The target is a polyketide synthase from Actinomycetes, or possibly one domain of it.

Target sequence: MRYQALMVRRFDEADADAVAGVFADHDATGLPARLGVAQRTLFHYQGLYFHLVQSDVEFLPRLYDARNDALIQDIDAKLRGYLRPYRKNEPAMAQSQATSFYQWHA

Starting nanobody, numbered sequentially along the chain: QVQLQESGGGLVQAGGSLRLSCAASGSISSDAFMGWYRQAPGKQREFVAISFDGKELYAGSVKGRFTISRDNAKNTVYLQMNSLEPEDTAVYYCNVFNDKRDYWGQGTQVTVSA

Predicted starting complex, target first:
């Protein structure tokens, strides 16, 4: 069974290559695969950043469980320079997780 | 500095229900993560559920049977456990993650008899 997590943030779209580089370095560590990530896709549209994770296990609980890992803290720190909360005036720790409300499979 | 007090554990027959409570004392922010882990004999402590920012995450094994809820005015998190199975038998630990620090309760025993 494949699971999905979709996160939404704001960013400057001119930073897309820099953000992709941050994830490429992180993904090369092997940690995302150990957390069950099968595929990561980043999209942008009109100042919005969309981050889709597809996995064979529920990813967000595993990410939370790894919250004190040095590699997780490192990528979080690097991304804070580029990504902003979707909702203005929200705390910096505000969650950007999209809610799934419909799925169909062939 | 946060201190946690769990309550509500006990013995219940399979198919039954229990409600756990965890009251936090001290200063925590409203966007702190509050939730539950559990540890069965001979196993590693495992994630059960968290509540944050009005949202909830659950381990796959408890989704649909357990419901986490939070009363921010009382700094209290609850775990409603329905349709309990013997495999749910464990010590349940309250967890708060606030300002990048983890706080843990002492645990409360839940035992589900066949």
């Amino acid at each position: 069974m494949r699971y999905q997590a979709l996160m939404v943030r704001r960013f400057d779209e001119a930073d897309a290559d820099a953000v992709a580089g941050v994830f490429a370095d992180h993904d090369a560590t092997g940690l995302p695969a150990r957390l069950g990530v099968a595929q990561r896709t980043l999209f942008h549209y009109q100042g919005l950043y969309f981050h889709l994770v597809q996995s064979d296990v529920e990813f967000l609980p595993r990410l939370y469980d790894a919250r004190n890992d040095a590699l997780i803290q490192d990528i979080d720190a690097k991304l804070r320079g580029y990504l902003r909360p979707y909702r203005k005036n929200e705390p910096a720790m505000a969650q950007s997780q999209a809610t799934s409300f419909y799925q169909w499979h062939a | 500095q946060v201190q946690l007090q769990e309550s509500g554990g006990g013995l219940v027959q399979a198919g039954g229900s229990l409600r756990l409570s965890c009251a936090a004392s001290g200063s925590i922010s409203s966007d702190a993560f509050m939730g539950w882990y559990r540890q069965a004999p001979g196993k590693q402590r495992e994630f059960v559920a968290i509540s944050f920012d009005g949202k909830e995450l659950y381990a796959g094994s408890v989704k649909g049977r357990f419901t986490i809820s939070r009363d921010n005015a009382k700094n209290t998190v609850y775990l409603q456990m329905n349709s309990l199975e013997p495999e749910d038998t464990a010590v349940y630990y309250c967890n708060v993650f606030n300002d990048k620090r983890d706080y843990w309760g002492q645990g409360t025993q839940v035992t589900v008899s066949a």

Every structure and binding effect described here is predicted by computation rather than measured.

## Mutant 1: Asp53→Asn

Asp53→Asn, in the nanobody's CDR2, is predicted to weaken binding relative to the starting design, which remains the current lead. Asp53 forms a salt bridge with Arg87 in a target loop. Asparagine has a similar shape but no charge, so the lost attraction is a likely cause, although the mutant cannot be placed reliably on the target.

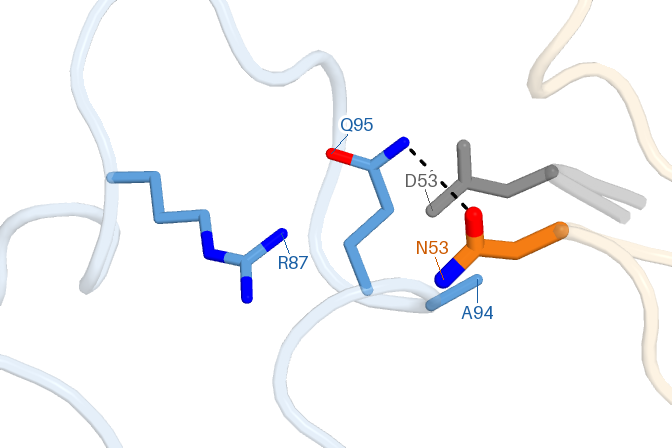
Asp53→Asn near target Arg87, Ala94 and Gln95, with the old side chain gray, the new one orange and target residues blue. These views use one predicted model apiece and draw its polar contacts as dashes; the text follows the consensus of the predictions, so the two can differ.

## Mutant 2: Leu57→Phe

With Leu57→Phe in CDR2, the modelled interface deteriorates sharply. Leu57 rests against Leu60 in a target helix. Phenylalanine is also hydrophobic, but its broad, rigid ring may not fit the same space. The mutant's binding geometry is too uncertain to confirm this.

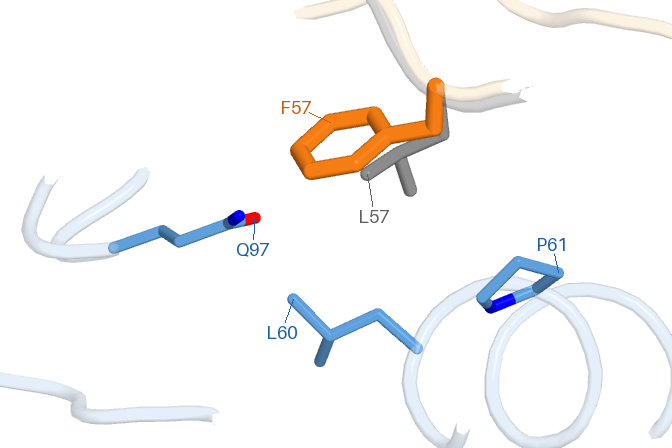
Leu57→Phe overlaid on the earlier pose, beside target Leu60, Pro61 and Gln97.

## Mutant 3: Leu57→Asp

Leu57→Asp is expected to reduce affinity greatly, and it yields no dependable model of the complex. A carboxylate is costly to strip of water and offers little to the nonpolar side chain of target Leu60. Together with the phenylalanine result, this suggests that both shape and hydrophobicity matter here.

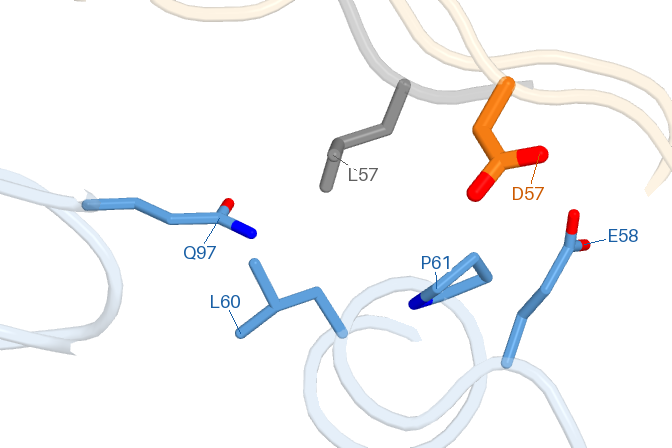
Leu57→Asp with target Glu58, Leu60, Pro61 and Gln97.

## Mutant 4: Phe97→Met

In CDR3, Phe97→Met is predicted to weaken binding severely. The Phe97 ring lies against target Tyr64 and Arg67, both of which pair well with a flat aromatic surface. Flexible methionine probably cannot supply that surface, though its own contacts remain unresolved.

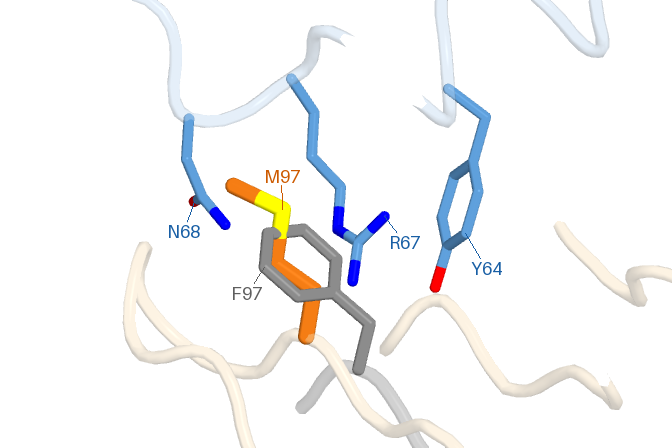
Phe97→Met with target Tyr64, Arg67 and Asn68.

## Mutant 5: Phe52→Ile + Asp53→Glu

The modelled interface deteriorates greatly under the CDR2 pair Phe52→Ile + Asp53→Glu, and the nanobody's placement becomes uncertain. In the lead, Phe52 only grazes target Gln97, while Asp53 pairs with target Arg87. Glutamate keeps the charge but carries it farther out, and isoleucine removes a ring. This mutant alone cannot separate the two effects.

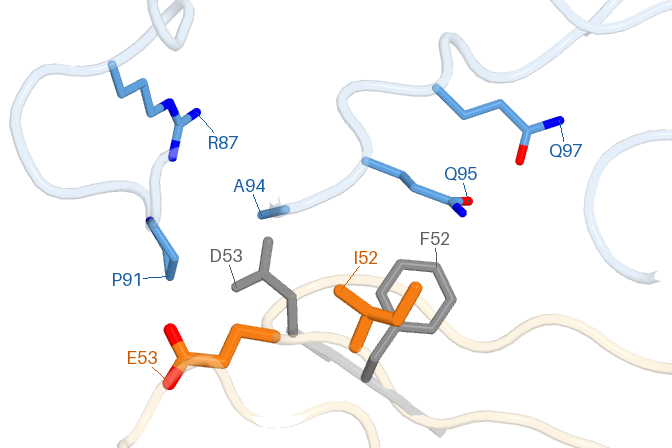
Phe52→Ile + Asp53→Glu with target Arg87, Pro91, Ala94, Gln95 and Gln97.

## Mutant 6: Phe33→Trp

Phe33→Trp, in CDR1, is expected to reduce affinity. Phe33 is among the nanobody side chains gathered around Tyr64 on the target helix. Tryptophan preserves aromatic character, but its extra bulk may crowd that cluster. No trustworthy pose emerges to show how it would sit.

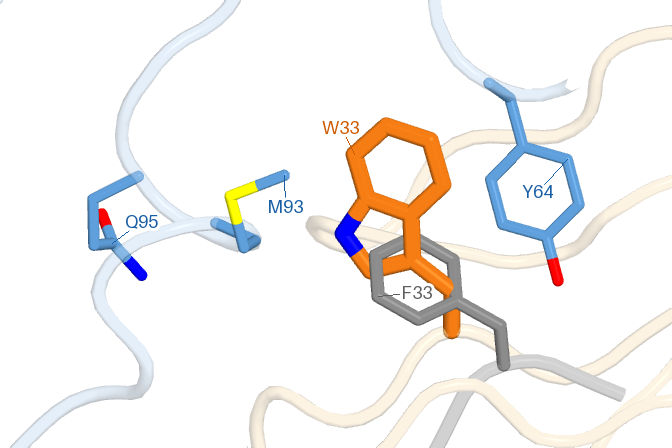
Phe33→Trp with target Tyr64, Met93 and Gln95.

## Mutant 7: Phe52→Ile

Phe52→Ile on its own is predicted to weaken binding greatly, leaving the arrangement of the complex in doubt. This swap is therefore enough to give a loss like that of mutant 5. The light contact between Phe52 and target Gln97 does not explain so large an effect; perhaps the ring helps hold CDR2 in shape.

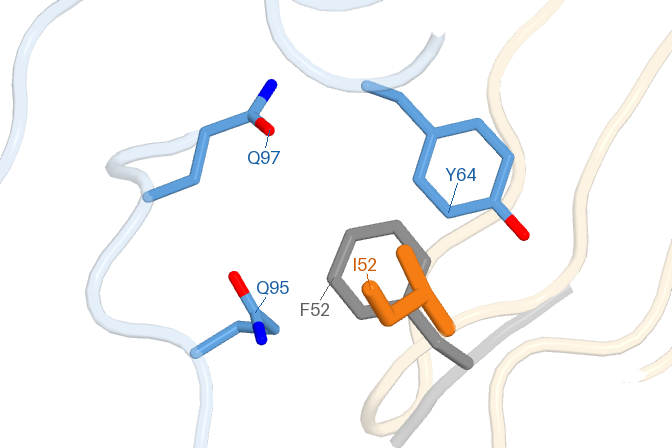
Phe52→Ile overlaid on the earlier pose, near target Tyr64, Gln95 and Gln97.

## Mutant 8: Phe52→Val + Asp102→Glu

Combining Phe52→Val + Asp102→Glu is expected to reduce affinity sharply, and no credible pose results. Valine, like isoleucine, replaces the CDR2 ring with a small branched side chain. In CDR3, Asp102 makes a salt bridge to target Arg67 and a hydrogen bond to target Asn68, which longer glutamate might misalign. Either swap could contribute.

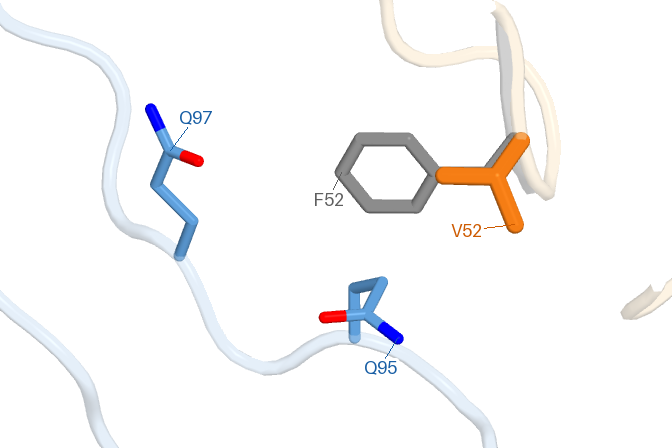
Phe52→Val overlaid on the earlier pose, near target Gln95 and Gln97.

## Mutant 9: Phe33→Gln

Phe33→Gln makes the modelled interface deteriorate severely. The swap trades the ring that meets target Tyr64 for a flexible polar amide, whose position is not established. The predicted loss exceeds that with tryptophan, suggesting that removing the aromatic surface costs more than enlarging it.

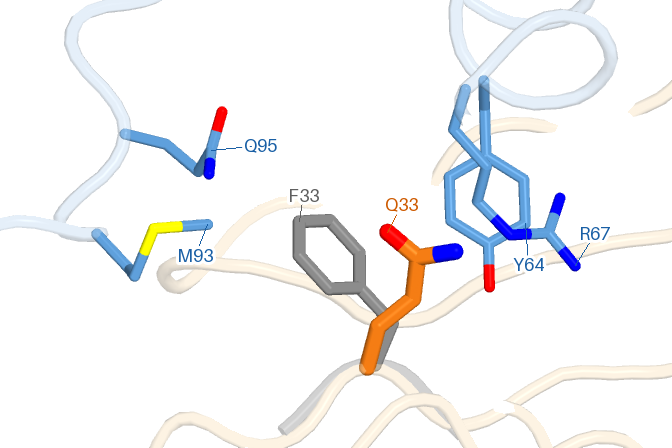
Phe33→Gln overlaid on the earlier pose, with target Tyr64, Arg67, Met93 and Gln95.

## Mutant 10: Asp102→Asn

Asp102→Asn is predicted to weaken binding by a wide margin. Asparagine could in principle still hydrogen-bond to target Asn68, but it cannot form the salt bridge to target Arg67. The negative charge thus appears important, although the mutant gives no reliable structure to inspect.

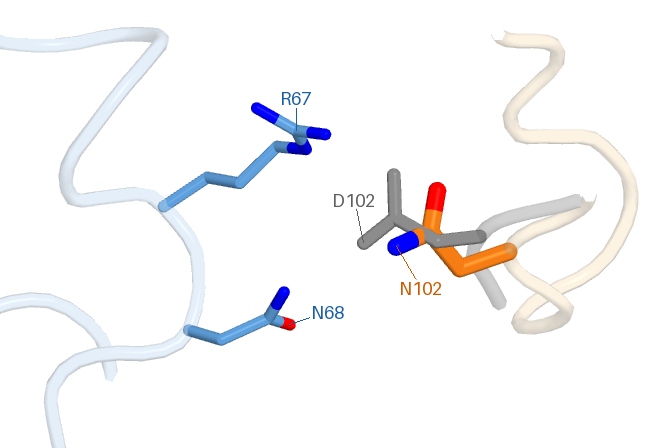
Asp102→Asn overlaid on the earlier pose, beside target Arg67 and Asn68.

## Mutant 11: Asp53→Tyr + Phe97→Leu

For Asp53→Tyr + Phe97→Leu, affinity is expected to fall steeply. Tyrosine removes the charge that pairs with target Arg87, and leucine removes the ring that meets target Tyr64 and Arg67. Both echo earlier losses at these positions, but neither can be singled out, and the binding mode is unclear.

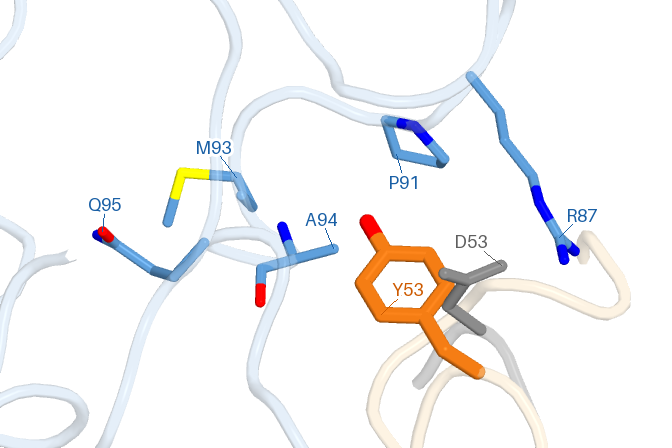
Asp53→Tyr with target Arg87, Pro91, Met93, Ala94 and Gln95.

## Mutant 12: Phe97→Trp

Phe97→Trp is predicted to strengthen binding, and this mutant becomes the current lead. Tryptophan keeps the contacts with target Tyr64 and Arg67 and also reaches Met93 in a target loop. Its larger ring system plausibly extends the flat surface that methionine and leucine lack, and it suits the positively charged end of an arginine.

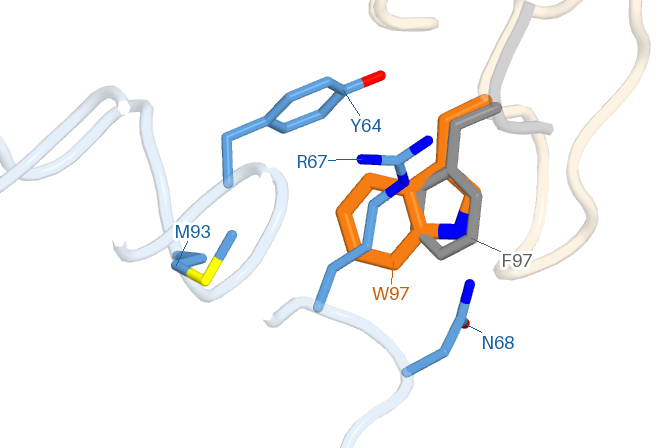
Phe97→Trp with target Tyr64, Arg67, Asn68 and Met93.

## Mutant 13: Asn95→Gln

When Asn95→Gln is added in CDR3, the modelled interface improves, so the current lead now carries both Gln95 and Trp97. Like asparagine, glutamine hydrogen-bonds to target Tyr64, but with its extra methylene it also presses against that residue.

Contacts appear elsewhere too. The nanobody's Asp53 meets target Ala94, its Gly60 backbone hydrogen-bonds to target Glu58, and its Trp97 hydrogen-bonds to target Asn68. Some of the gain may therefore come from the whole nanobody settling differently.

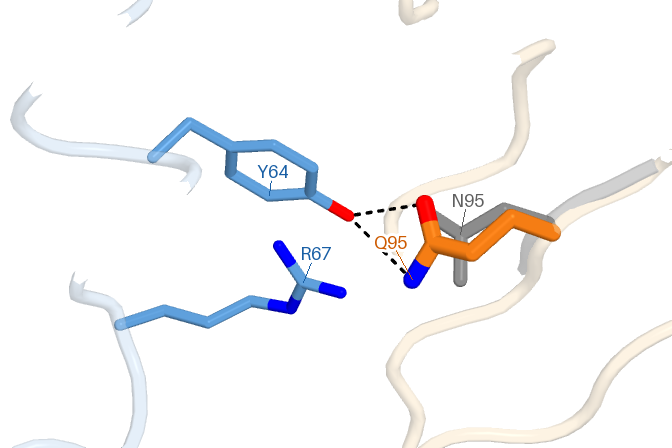
Asn95→Gln with target Tyr64 and Arg67.

## Mutant 14: Phe33→Ile

Phe33→Ile is expected to reduce affinity greatly and leaves the nanobody without a well-defined pose. In the current lead, Phe33 touches both Tyr64 and Met93 of the target. Isoleucine is hydrophobic but shorter and branched, and probably cannot span them. With the tryptophan and glutamine results, this points to a ring of phenylalanine's size.

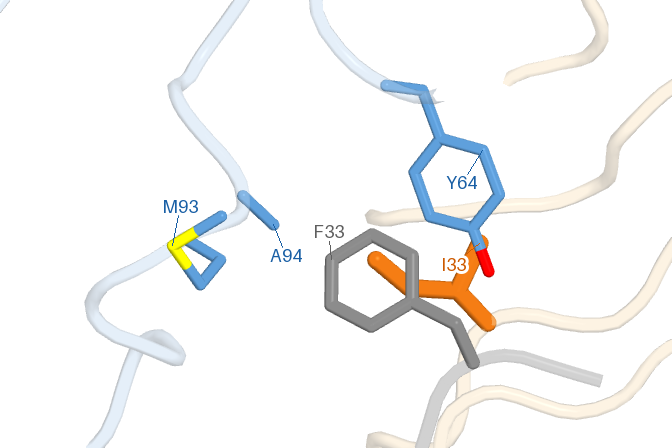
Phe33→Ile with target Tyr64, Met93 and Ala94.

## Mutant 15: Leu57→Met + Gln95→Leu

With Leu57→Met + Gln95→Leu, the modelled interface deteriorates drastically. The lead's Leu57 sits against target Leu60 and Pro61, where flexible methionine may fit less snugly. Leucine at nanobody position 95 cannot keep the hydrogen bond to target Tyr64. Neither swap is tested alone, and the resulting complex is too uncertain to interpret.

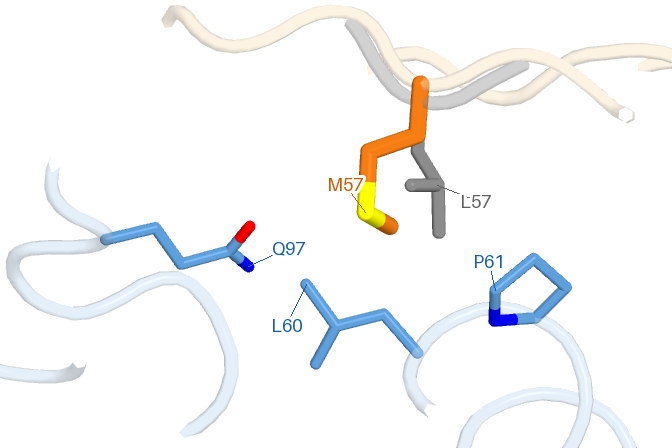
Leu57→Met overlaid on the earlier pose, with target Leu60, Pro61 and Gln97.

## Mutant 16: Trp97→Phe

The reversion Trp97→Phe is predicted to weaken binding, so tryptophan stays. Phenylalanine still lies against target Tyr64 and Arg67, and here it touches target Met93 as well, but the hydrogen bond to target Asn68 is gone. Reaching Met93 is evidently not unique to tryptophan, whose advantage more likely lies in its broader ring and its ability to donate a hydrogen bond.

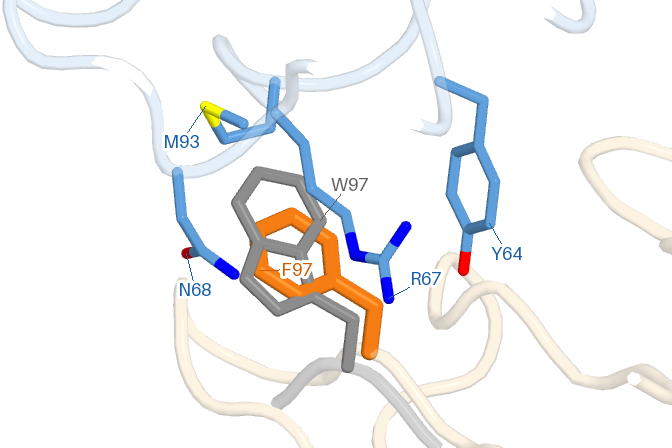
Trp97→Phe with target Tyr64, Arg67, Asn68 and Met93.

## Mutant 17: Gln95→Tyr

Affinity is expected to drop sharply with Gln95→Tyr. The nanobody's Gln95 both hydrogen-bonds to and leans on target Tyr64. Tyrosine can form hydrogen bonds too, but its rigid ring may be too large for this spot, with the hydroxyl held too far out. The mutant has no convincing pose against which to check this.

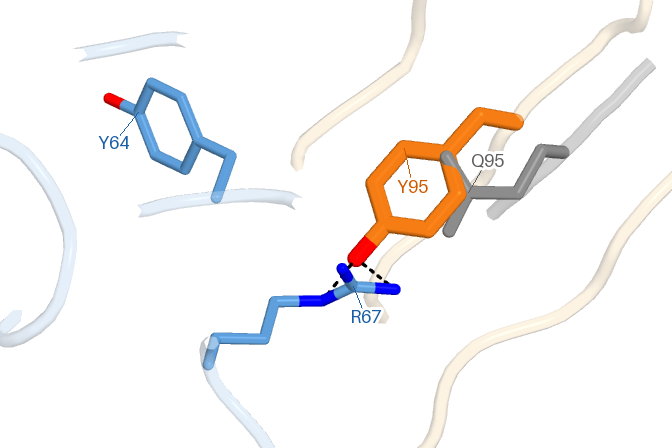
Gln95→Tyr with target Tyr64 and Arg67.

## Mutant 18: Phe52→Trp + Lys55→Asp

Phe52→Trp + Lys55→Asp, both in CDR2, is predicted to strengthen binding, and the pair is carried forward. Where Phe52 met target Ala94, tryptophan covers target Pro91 as well. Lys55 only brushed target Ala94, Ser96 and Gln97, whereas aspartate forms a salt bridge with target Arg87, albeit close to the like charge of target Glu90.

Meanwhile, the nanobody's Phe33 gains contact with target Pro91, and its Asp53 loses contact with target Ala94. Both the larger ring and the charge reversal could help, but their shares are unknown.

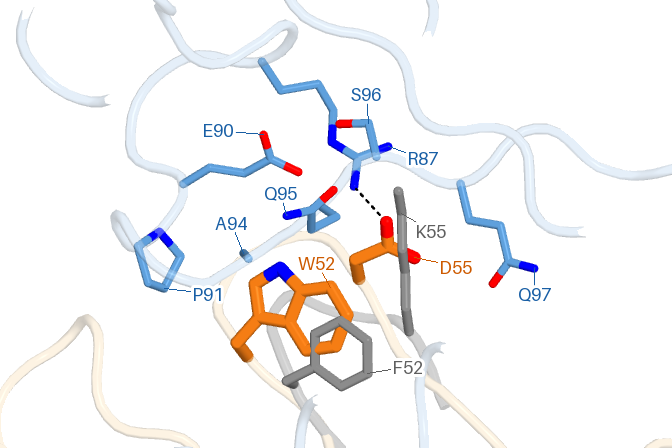
Phe52→Trp + Lys55→Asp with target Arg87, Glu90, Pro91, Ala94 and Gln95 through Gln97.

## What the target asks of a binder

Mutant 18 is the best design overall, carrying Phe52→Trp + Lys55→Asp + Asn95→Gln + Phe97→Trp. Its interface is modelled with confidence, and it is predicted to bind far more strongly than the starting nanobody.

Final sequence: QVQLQESGGGLVQAGGSLRLSCAASGSISSDAFMGWYRQAPGKQREFVAISWDGDELYAGSVKGRFTISRDNAKNTVYLQMNSLEPEDTAVYYCQVWNDKRDYWGQGTQVTVSA

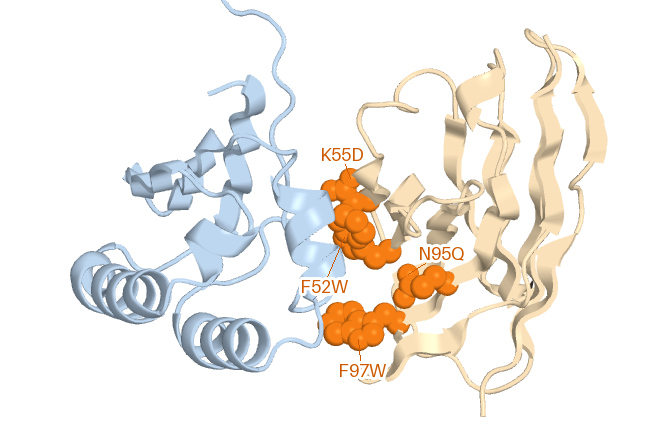
The final complex, with the target pale blue, the nanobody pale orange and side chains that differ from the start as orange spheres.

The predictions favor a binder that encloses target Tyr64 with aromatic and hydrophobic side chains, here Phe33, Tyr37, Phe47, Ile50 and Trp97, along with a hydrogen-bonding glutamine at position 95. Tyr37 also hydrogen-bonds to target Asp65 and Arg67, although positions 37, 47 and 50 were never varied. Leucine at nanobody position 57 suits target Leu60 and Pro61, while Trp52 and Phe33 cover the target loop around Pro91 and Ala94.

The target's arginines appear to call for acidic partners: Asp102 for Arg67, and a CDR2 aspartate for Arg87, supplied by Asp53 at the start and Asp55 at the end. The nanobody's Trp97 and Asp102 both hydrogen-bond to target Asn68.

The predictions argue against neutralizing the arginines' partners, replacing the rings at nanobody positions 33, 52 and 97 with nonaromatic side chains, or putting a charge at 57. They favor extra bulk only selectively: tryptophan features in the gains at 52 and 97, whereas tryptophan at 33, phenylalanine at 57 and tyrosine at 95 are all expected to reduce affinity.